The target is a DUF4440 domain-containing protein from Bacteroidota. Its binding site draws on helices, strands and loops, and mixes hydrophobic side chains with polar and acidic ones.

The target sequence is: MSSIILNEQKILDIENQLREAMQKSDVGILDQLLHDDLLFVLSDGEVITKEMDLETHRSGNLVLEEITSSIDSVKQIGENVVVTLSSKIKGKMLEQNFEGNFRYLRVWKMFDGQLKVIAGSCVAI

The binder is a nanobody that starts as: QVQLVESGGGLVQAGGSLRLSCAASGFTGYIIQLAWYRQAPGKEREWVAAIITYFDIKKYADSVKGRFTISRDNAKNTVYLQMNSLKPEDTAVYYCYVLSGGEYWGQGTQVTVSA

In silico complex, binder last:
């Protein structure tokens, strides 16, 4: 018997969905994948809410052109899945290109058959 | 209500230094970018330096790279521009810029660098 409610392939798939939604600034998909009470700690130490993150994408002023990610670890803890990953990000802010490398931690939790991010952080590496 | 209050401009001799400050208040959304622009007489406004806050990445125009440093305080409500090794061609009105759901500009502070 598998005691795992969620397999690693499902986590890889949902992380890819999130990555693609971020690259496309697909607010509809992001709204589905992010829990309403999400708190996220950014690289500068700011804590943002789901609505703040959605508005960043909705504005179109920050464009994430390339996100290349590699999963570092996946740990299931009850109904929660903790994921760490490394991402290289290239994008634009207005007329300026930028790039950087980051480690993310995200906590996914199952709600009525749907995985949603409930917490996370991002640090520069 | 949103306010951007700039300070620190003035007259300085070439080779000198100035530190500009911009106190930002009244923002309810996440500040996506903090930046400094400048406009010399008879020229178009140009970008000088920026912080992409989401990733804490700092960017500089080639003309000021190595001489100017953008920074912000721990509360992220004040942005600074440390200007070293100033040249007469740095003479301009310097504008604080904030991107947060919309674009916001300060009133400008004059920097004059004498030969």
């Amino acid at each position: 018997m598998s005691s795992i409610i969620l397999n690693e392939q499902k986590i890889l798939d949902i992380e890819n969905q999130l990555r693609e939604a971020m690259q496309k600034s697909d607010v509809g998909i992001l709204d589905q994948l992010l829990h309403d009470d999400l708190l996220f700690v950014l690289s500068d130490g700011e804590v943002i809410t789901k609505e703040m993150d959605l508005e960043t994408h909705r504005s179109g002023n920050l464009v994430l052109e390339e996100i290349t990610s590699s999963i570092d670890s996946v740990k299931q803890i009850g109904e929660n899945v903790v994921v760490t990953l490394s991402s290289k990000i290239k994008g634009k802010m207005l007329e300026q290109n930028f790039e950087g490398n980051f480690r993310y931690l995200r906590v996914w939790k199952m709600f009525d058959g749907q995985l949603k991010v409930i917490a996370g952080s991002c640090v520069a590496i | 209500q949103v306010q951007l209050v700039e300070s620190g401009g003035g007259l300085v001799q070439a080779g000198g230094s100035l530190r500009l400050s911009c106190a930002a208040s009244g923002f309810t959304g996440y500040i996506i970018q903090l930046a400094w622009y400048r406009q010399a007489p008879g020229k178009e406004r140009e970008w000088v330096a920026a912080i992409i806050t989401y990733f804490d990445i700092k960017k500089y125009a080639d003309s000021v790279k190595g001489r100017f440093t953008i920074s912000r305080d721990n509360a992220k409500n004040t942005v600074y521009l440390q200007m070293n090794s100033l040249k007469p061609e740095d003479t301009a009105v310097y504008y604080c810029y904030v991107l947060s759901g919309g674009e916001y500009w300060g009133q400008g502070t004059q920097v004059t660098v004498s030969a």

Numbering is sequential along each chain rather than by an antibody scheme. Nothing here is measured: every structure and every effect on binding is a computed prediction.

At the outset, the binder's CDR2 loop sets Phe55 among the target's Leu62, Leu64, Ile89, Phe98 and Phe102, while binder Tyr54 hydrogen-bonds to target Asp53. Each trial mutates the parent sequence, meaning the best binder so far.

Would the Ile52→Phe variant bind the target less well than the parent sequence? No, it is predicted to bind about as well. In CDR2, isoleucine touches the target's Met93 and Phe98; the ring keeps Met93 but trades Phe98 for Leu94 and Gln96. Neighbouring contacts shift too, apparently for no net gain, and Ile52 stays in the binder.

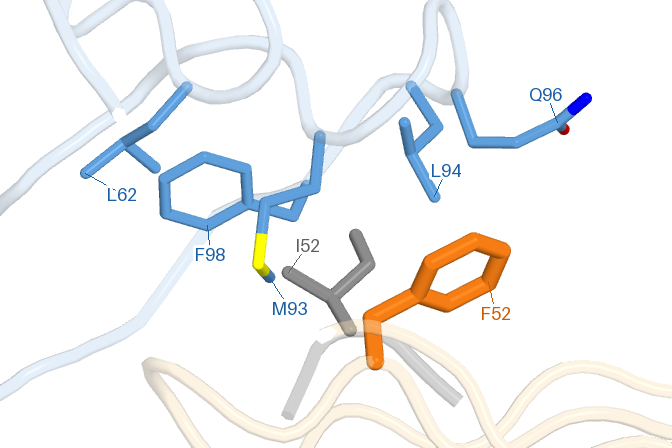
Ile52→Phe is shown with the old side chain gray, the new one orange, and target residues including Met93, Leu94 and Phe98 blue. The close-ups each come from a single predicted structure, whose polar contacts are dashed; the discussion ignores those that don't recur across predictions.

Is this binder improved by Phe55→Ile with Glu103→Tyr? It appears not; predicted binding worsens sharply. Binder Phe55 occupies the hydrophobic pocket, whereas Glu103, in CDR3, has no stable partner. The variant cannot be placed reliably on the target, so there are no new contacts to explain the loss.

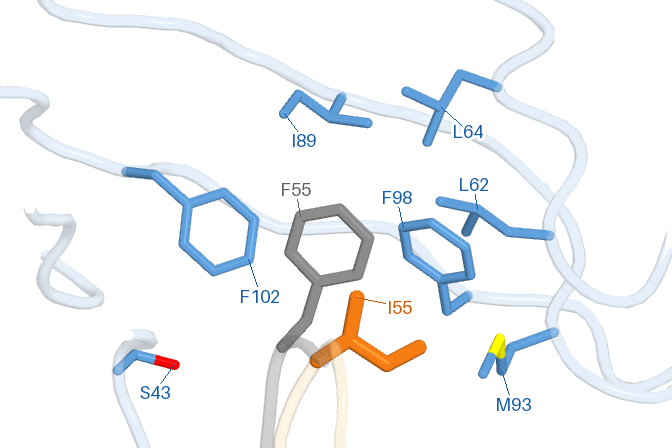
Phe55→Ile is shown with target Leu62, Leu64, Ile89, Phe98 and Phe102.

Is binding better after Ser100→Ala, or not? Not better; the prediction is essentially unchanged. This CDR3 position makes no lasting contact with the target, with or without its hydroxyl, and the parent sequence keeps serine.

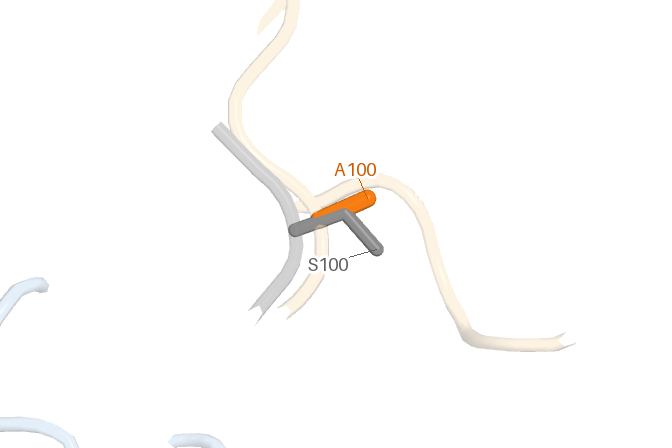
Ser100→Ala is shown with no target residue near enough to draw.

Is Tyr54→His with Leu99→Ser worth making? Probably not; binding is predicted to fall steeply. Besides its hydrogen bond, binder Tyr54 lies against target Leu42, Thr56 and Leu62, while Leu99 in CDR3 meets target Asn61. Both mutations remove hydrophobic surface, which may matter, but the variant has no dependable modelled position in which to check this.

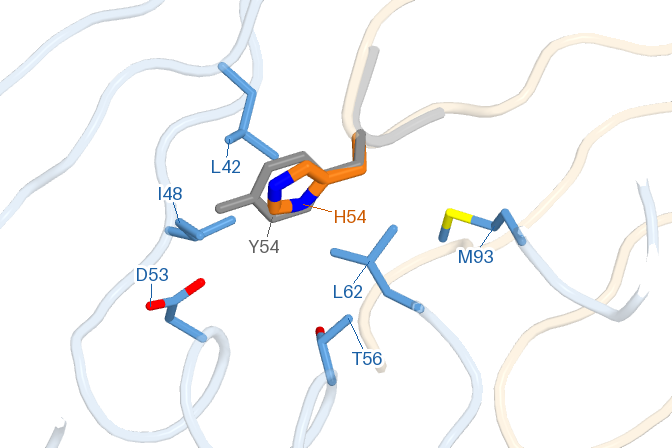
Tyr54→His is shown with target Leu42, Asp53, Thr56 and Leu62.

Can we make Ile32→Glu without worrying about losing binding? Yes, binding is expected to improve. This CDR1 isoleucine rests against target Thr56 and Met93, whereas glutamate hydrogen-bonds to target Ser59 and Asn61. A carboxylate plausibly suits this polar edge, where a hydroxyl and an amide can donate hydrogen bonds. Glu32 joins the parent sequence.

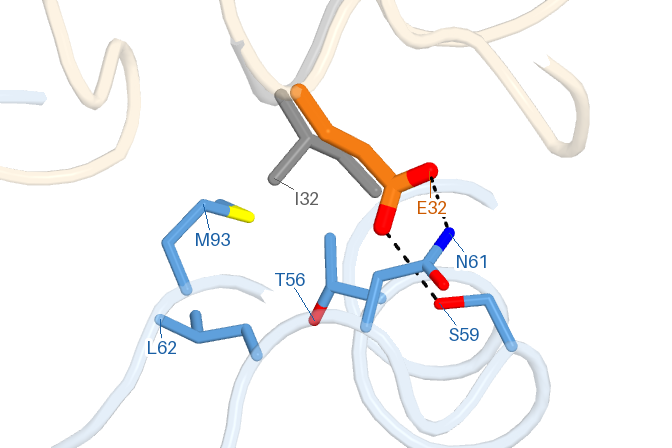
Ile32→Glu is shown with target Thr56, Ser59, Asn61 and Met93.

Would a variant with Glu32→Phe and Phe55→Tyr bind less well than the parent sequence? Yes, far less well, by prediction. Binder Phe32 returns to target Thr56 and Met93, giving up the glutamate's hydrogen bonds. Binder Tyr55 keeps the pocket contacts but brings a hydroxyl among hydrophobic side chains. Either change could be costly.

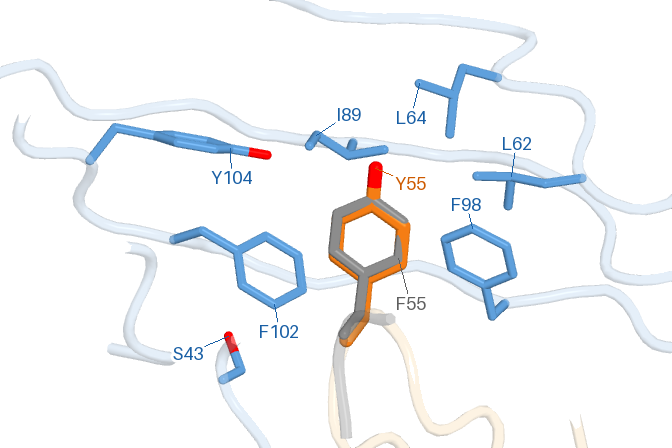
Phe55→Tyr is shown with target Leu62, Leu64, Ile89, Phe98 and Phe102.

Is the binder improved by Lys59→Ile? It appears so; predicted binding rises. This CDR2 lysine hydrogen-bonds to the backbone of target Asn97, while isoleucine lies against target Gln96 and Phe98. Binder Tyr97 also gains contact with target Leu94, although Glu32 loses its bond to target Ser59. Covering an aromatic ring seems worth more here than the lysine's hydrogen bond, and Ile59 is carried forward.

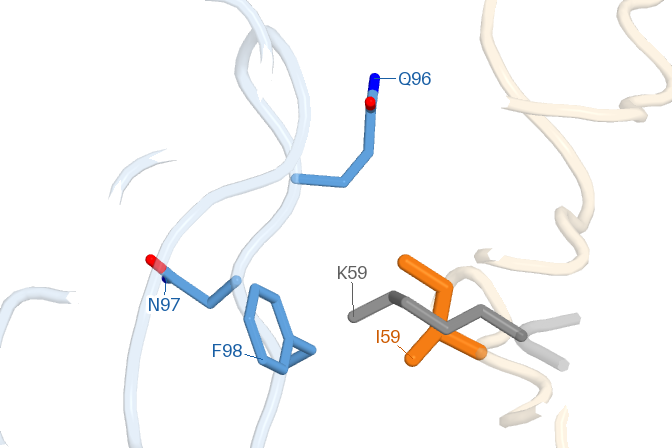
Lys59→Ile is shown with target Gln96, Asn97 and Phe98.

Is binding better after Tyr30→Pro and Phe55→Leu, or not? No, it is predicted to be worse. In CDR1, residue 30 leaves target Leu42, Glu46 and Ile48 for Glu55. Binder Leu55 reaches only target Phe102 and Tyr104, and binder Tyr54 loses its bond to target Asp53. A less well filled pocket may contribute, though the mutations are not separated here.

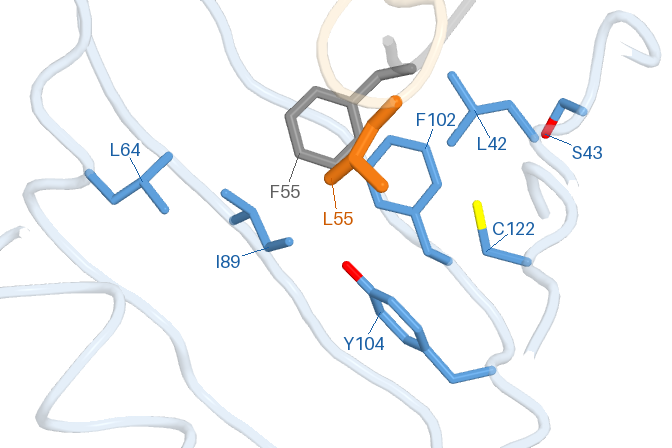
Phe55→Leu is shown with target Leu64, Ile89, Phe102 and Tyr104.

Would Phe55→Trp with Leu99→Ile be worth it? Probably not; a large drop in binding is predicted. Binder Trp55 retains most pocket contacts and hydrogen-bonds to target Tyr104, while binder Ile99 adds target Met93 to Asn61 and Leu94. These gains do not explain the loss. The larger ring might displace binder Tyr54, which loses touch with target Leu62.

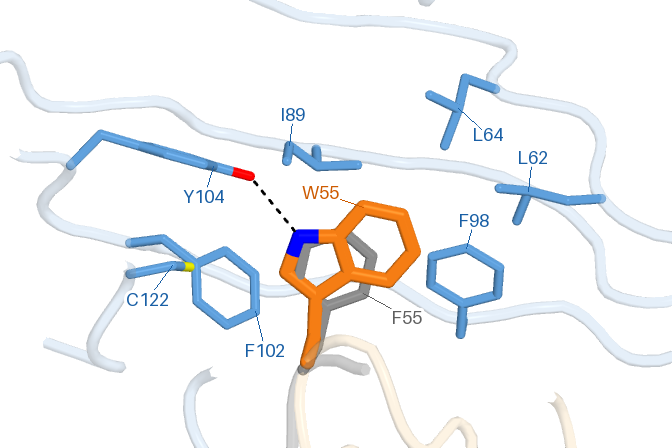
Phe55→Trp is shown with target Leu62, Phe98, Phe102 and Tyr104.

Can we make Phe55→Leu alone without risking binding? No, predicted binding drops a long way. Leucine keeps target Ile89 and Phe102 but loses Leu62, Leu64, Phe98 and Cys122, and binder Asp56 ends up near the like charge of target Asp44. In this parent sequence, the ring seems to fill the pocket better. The milder loss alongside Pro30 suggests that other binder residues affect the cost.

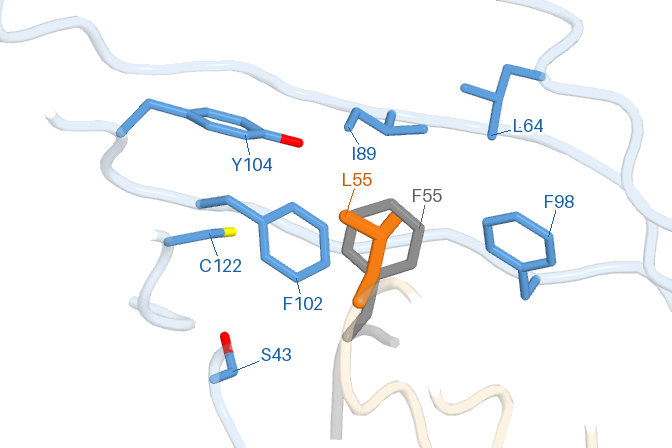
Phe55→Leu is shown with target Leu64, Ile89, Phe98, Phe102 and Cys122.

Would a variant with Asp56→Gly and Lys58→Pro bind less well than the parent sequence? No, it is predicted to bind better. In CDR2, Asp56 sits against target Ser43 and Asp44, which glycine only grazes; neither residue at binder position 58 makes steady contact. Binder Glu32 regains its bond to target Ser59, and binder Gln33 gains one to target Gln96. Removing an acid beside an acid may help, as may stiffening the loop with proline, but the credit cannot be divided. Both mutations enter the parent sequence.

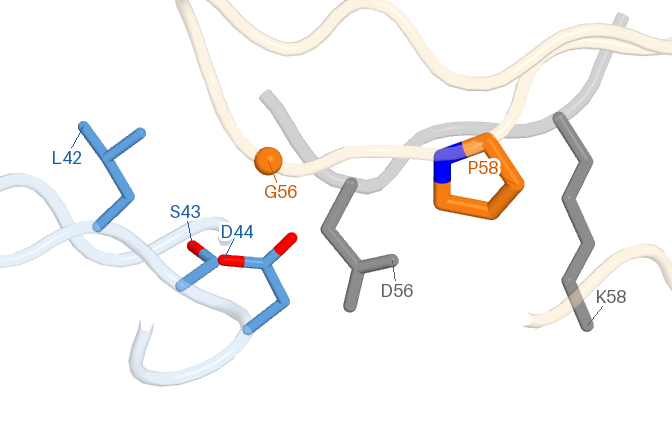
Asp56→Gly and Lys58→Pro are shown with target Leu42, Ser43 and Asp44.

Is this binder improved by Tyr30→Met with Gln33→Ile? It appears not; computed binding is much worse. Binder Met30 keeps the tyrosine's current partner, target Met52, and adds Ile48. In CDR1, Ile33 still touches target Met93 but cannot hydrogen-bond to target Gln96, which also loses its bond from binder Tyr37. Leaving that amide without these partners may be part of the cost.

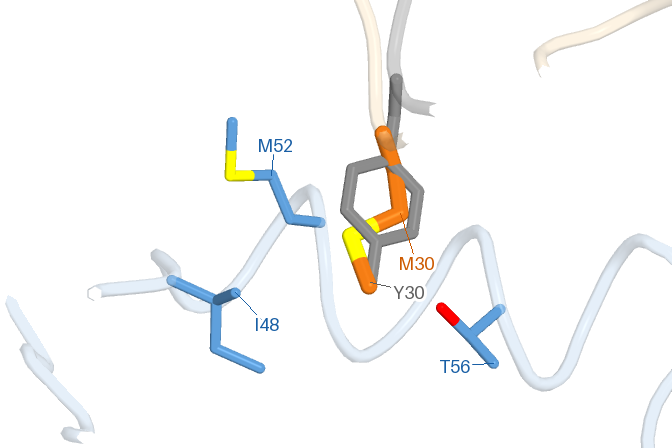
Tyr30→Met is shown with target Ile48, Met52 and Thr56.

Is binding better after Glu32→Asp and Ile59→Gly, or not? No, it is predicted to be far worse. The shorter acid bonds to target Thr56 instead of Ser59 and Asn61, and glycine abandons target Phe98, just brushing Gln96. Both positions have yielded gains on their own, so lost reach at either could be responsible.

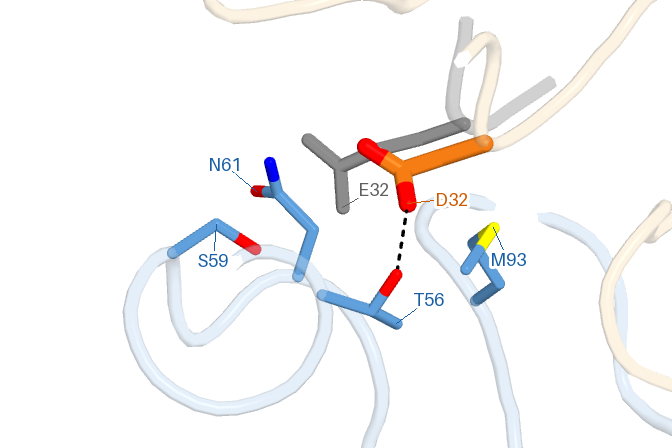
Glu32→Asp is shown with target Thr56, Ser59, Asn61 and Met93.

Is it worth pairing Tyr30→Phe with Ile59→Lys? Probably not; binding is expected to fall heavily. Binder Phe30 spreads from target Met52 onto Leu42, Glu46 and Ile48, while lysine exchanges target Phe98 for the Asn97 backbone. Hydrogen bonds to target Gln96 and His57 disappear, although others form. Undoing the earlier gain at binder position 59 probably contributes, but the tyrosine's hydroxyl may matter too.

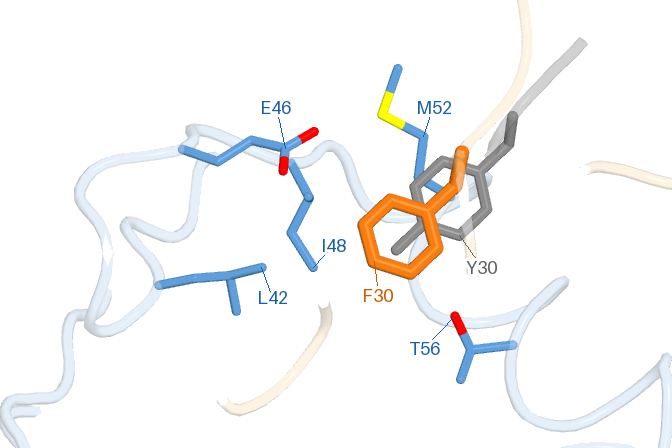
Tyr30→Phe is shown with target Leu42, Glu46, Ile48 and Met52.

Can we introduce Gln33→Thr and Gly56→Asn without losing binding? No, a drop is predicted. Threonine keeps target Met93 but loses the bond to Gln96, as does binder Tyr37. Asparagine restores contact with target Ser43 and Asp44 without a charge, yet that does not save the pair. Threonine may be too short, or the loop may prefer glycine.

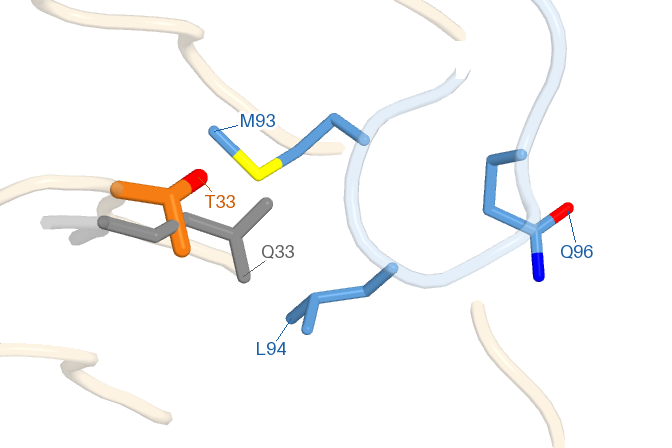
Gln33→Thr is shown with target Met93, Leu94 and Gln96.

Would the Tyr30→Glu variant bind less well than the parent sequence? Yes, its modelled binding is weaker. Glutamate keeps target Met52 but also meets Glu55, and binder Gln33 and Tyr37 lose their bonds to target Gln96. Placing one acid against another is a plausible cause, which new backbone hydrogen bonding from binder Phe55 to target Ser43 does not offset.

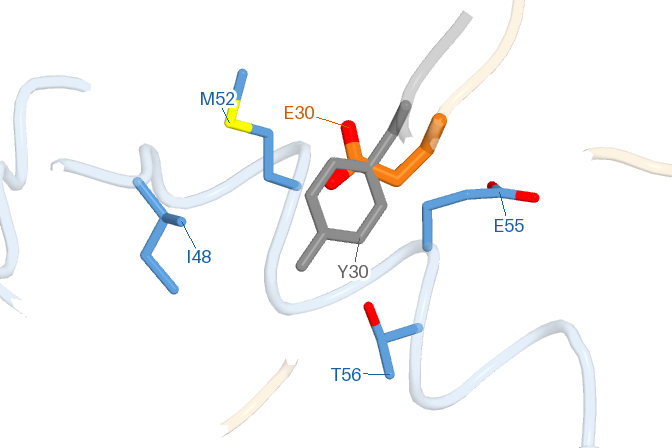
Tyr30→Glu is shown with target Ile48, Met52, Glu55 and Thr56.

Is the binder improved by Tyr54→Leu with Tyr97→Lys? It appears not; predicted binding worsens. Leucine holds on to target Asp53 and Thr56 but loses Leu62 and the tyrosine's hydrogen bond to His57. In CDR3, Lys97 scarcely reaches target Leu94, where the ring lies in the parent sequence. Either lost aromatic surface could account for the decline.

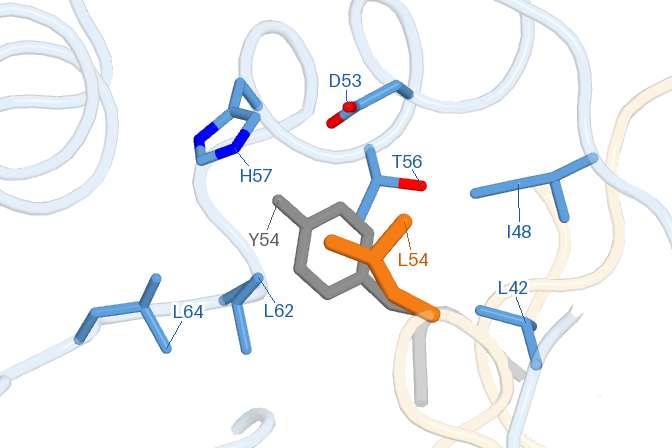
Tyr54→Leu is shown with target Asp53, Thr56, His57 and Leu62.

Is binding better after Gln33→Gly and Phe55→Leu, or not? Not better; it is predicted to stay about the same. Glycine loses the bond to target Gln96 and most contact with Met93, while leucine keeps target Phe98 and Phe102 but loses Leu64 and Ile89. Binder Ile52 and Tyr54 pick up target Leu62 and Ile48, respectively, which may compensate, but the contacts do not fully explain this tolerance. The parent sequence stands.

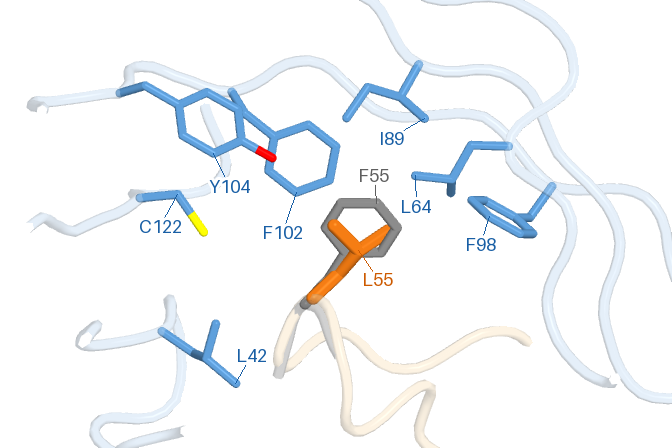
Phe55→Leu is shown with target Leu64, Ile89, Phe98 and Phe102.

Is Ile52→Val with Tyr97→Gly worth making? Probably not; binding is predicted to fall. Valine keeps target Met93 but no longer reaches Phe98, and glycine gives up target Leu94. The binder's hydrogen bonds to target Gln96 also go. Both mutations uncover hydrophobic surface, so either may contribute.

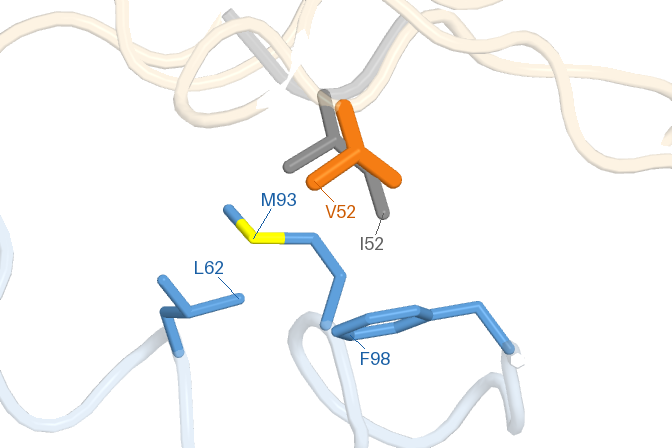
Ile52→Val is shown with target Leu62, Met93 and Phe98.

The best design overall carries Ile32→Glu, Asp56→Gly, Lys58→Pro and Lys59→Ile. It is predicted to bind far better than the starting nanobody, through a confidently modelled interface.

Its sequence is: QVQLVESGGGLVQAGGSLRLSCAASGFTGYIEQLAWYRQAPGKEREWVAAIITYFGIPIYADSVKGRFTISRDNAKNTVYLQMNSLKPEDTAVYYCYVLSGGEYWGQGTQVTVSA

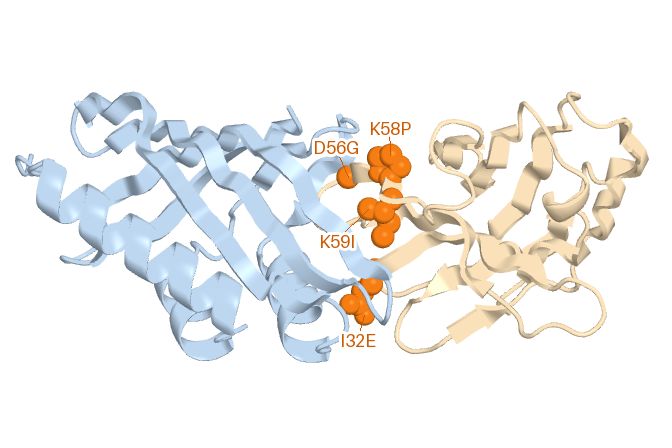
The final complex is shown with the target pale blue, the binder pale orange, and side chains that differ from the start as orange spheres.

What, then, does this target want from a binder? The predictions favor a hydrophobic CDR2. Binder Phe55 sits among target Leu64, Ile89, Phe98 and Phe102, binder Ile52, Ile57 and Ile59 together cover target Met93, Phe98 and Phe102, and binder Tyr54 offers both a ring and a hydrogen bond to target His57. Around that core, they favor polar side chains with reach: binder Glu32 for target Ser59 and Asn61, and binder Gln33 and Tyr37 for target Gln96. They also favor Gly56 paired with Pro58 in the binder, and its Tyr97 and Leu99 against target Leu94. Single mutations support the binder's Tyr30, Glu32, Phe55 and Ile59; the other preferences rest on paired mutations or contacts alone.

The predictions argue against acids at binder positions 30 and probably 56, near target Glu55 and Asp44, and generally against shortening side chains that reach the target. Replacing binder Phe55 is risky, with leucine tolerated only in a design that also carries Gly33, Gly56 and Pro58, and extra contacts alone do not ensure better predicted binding.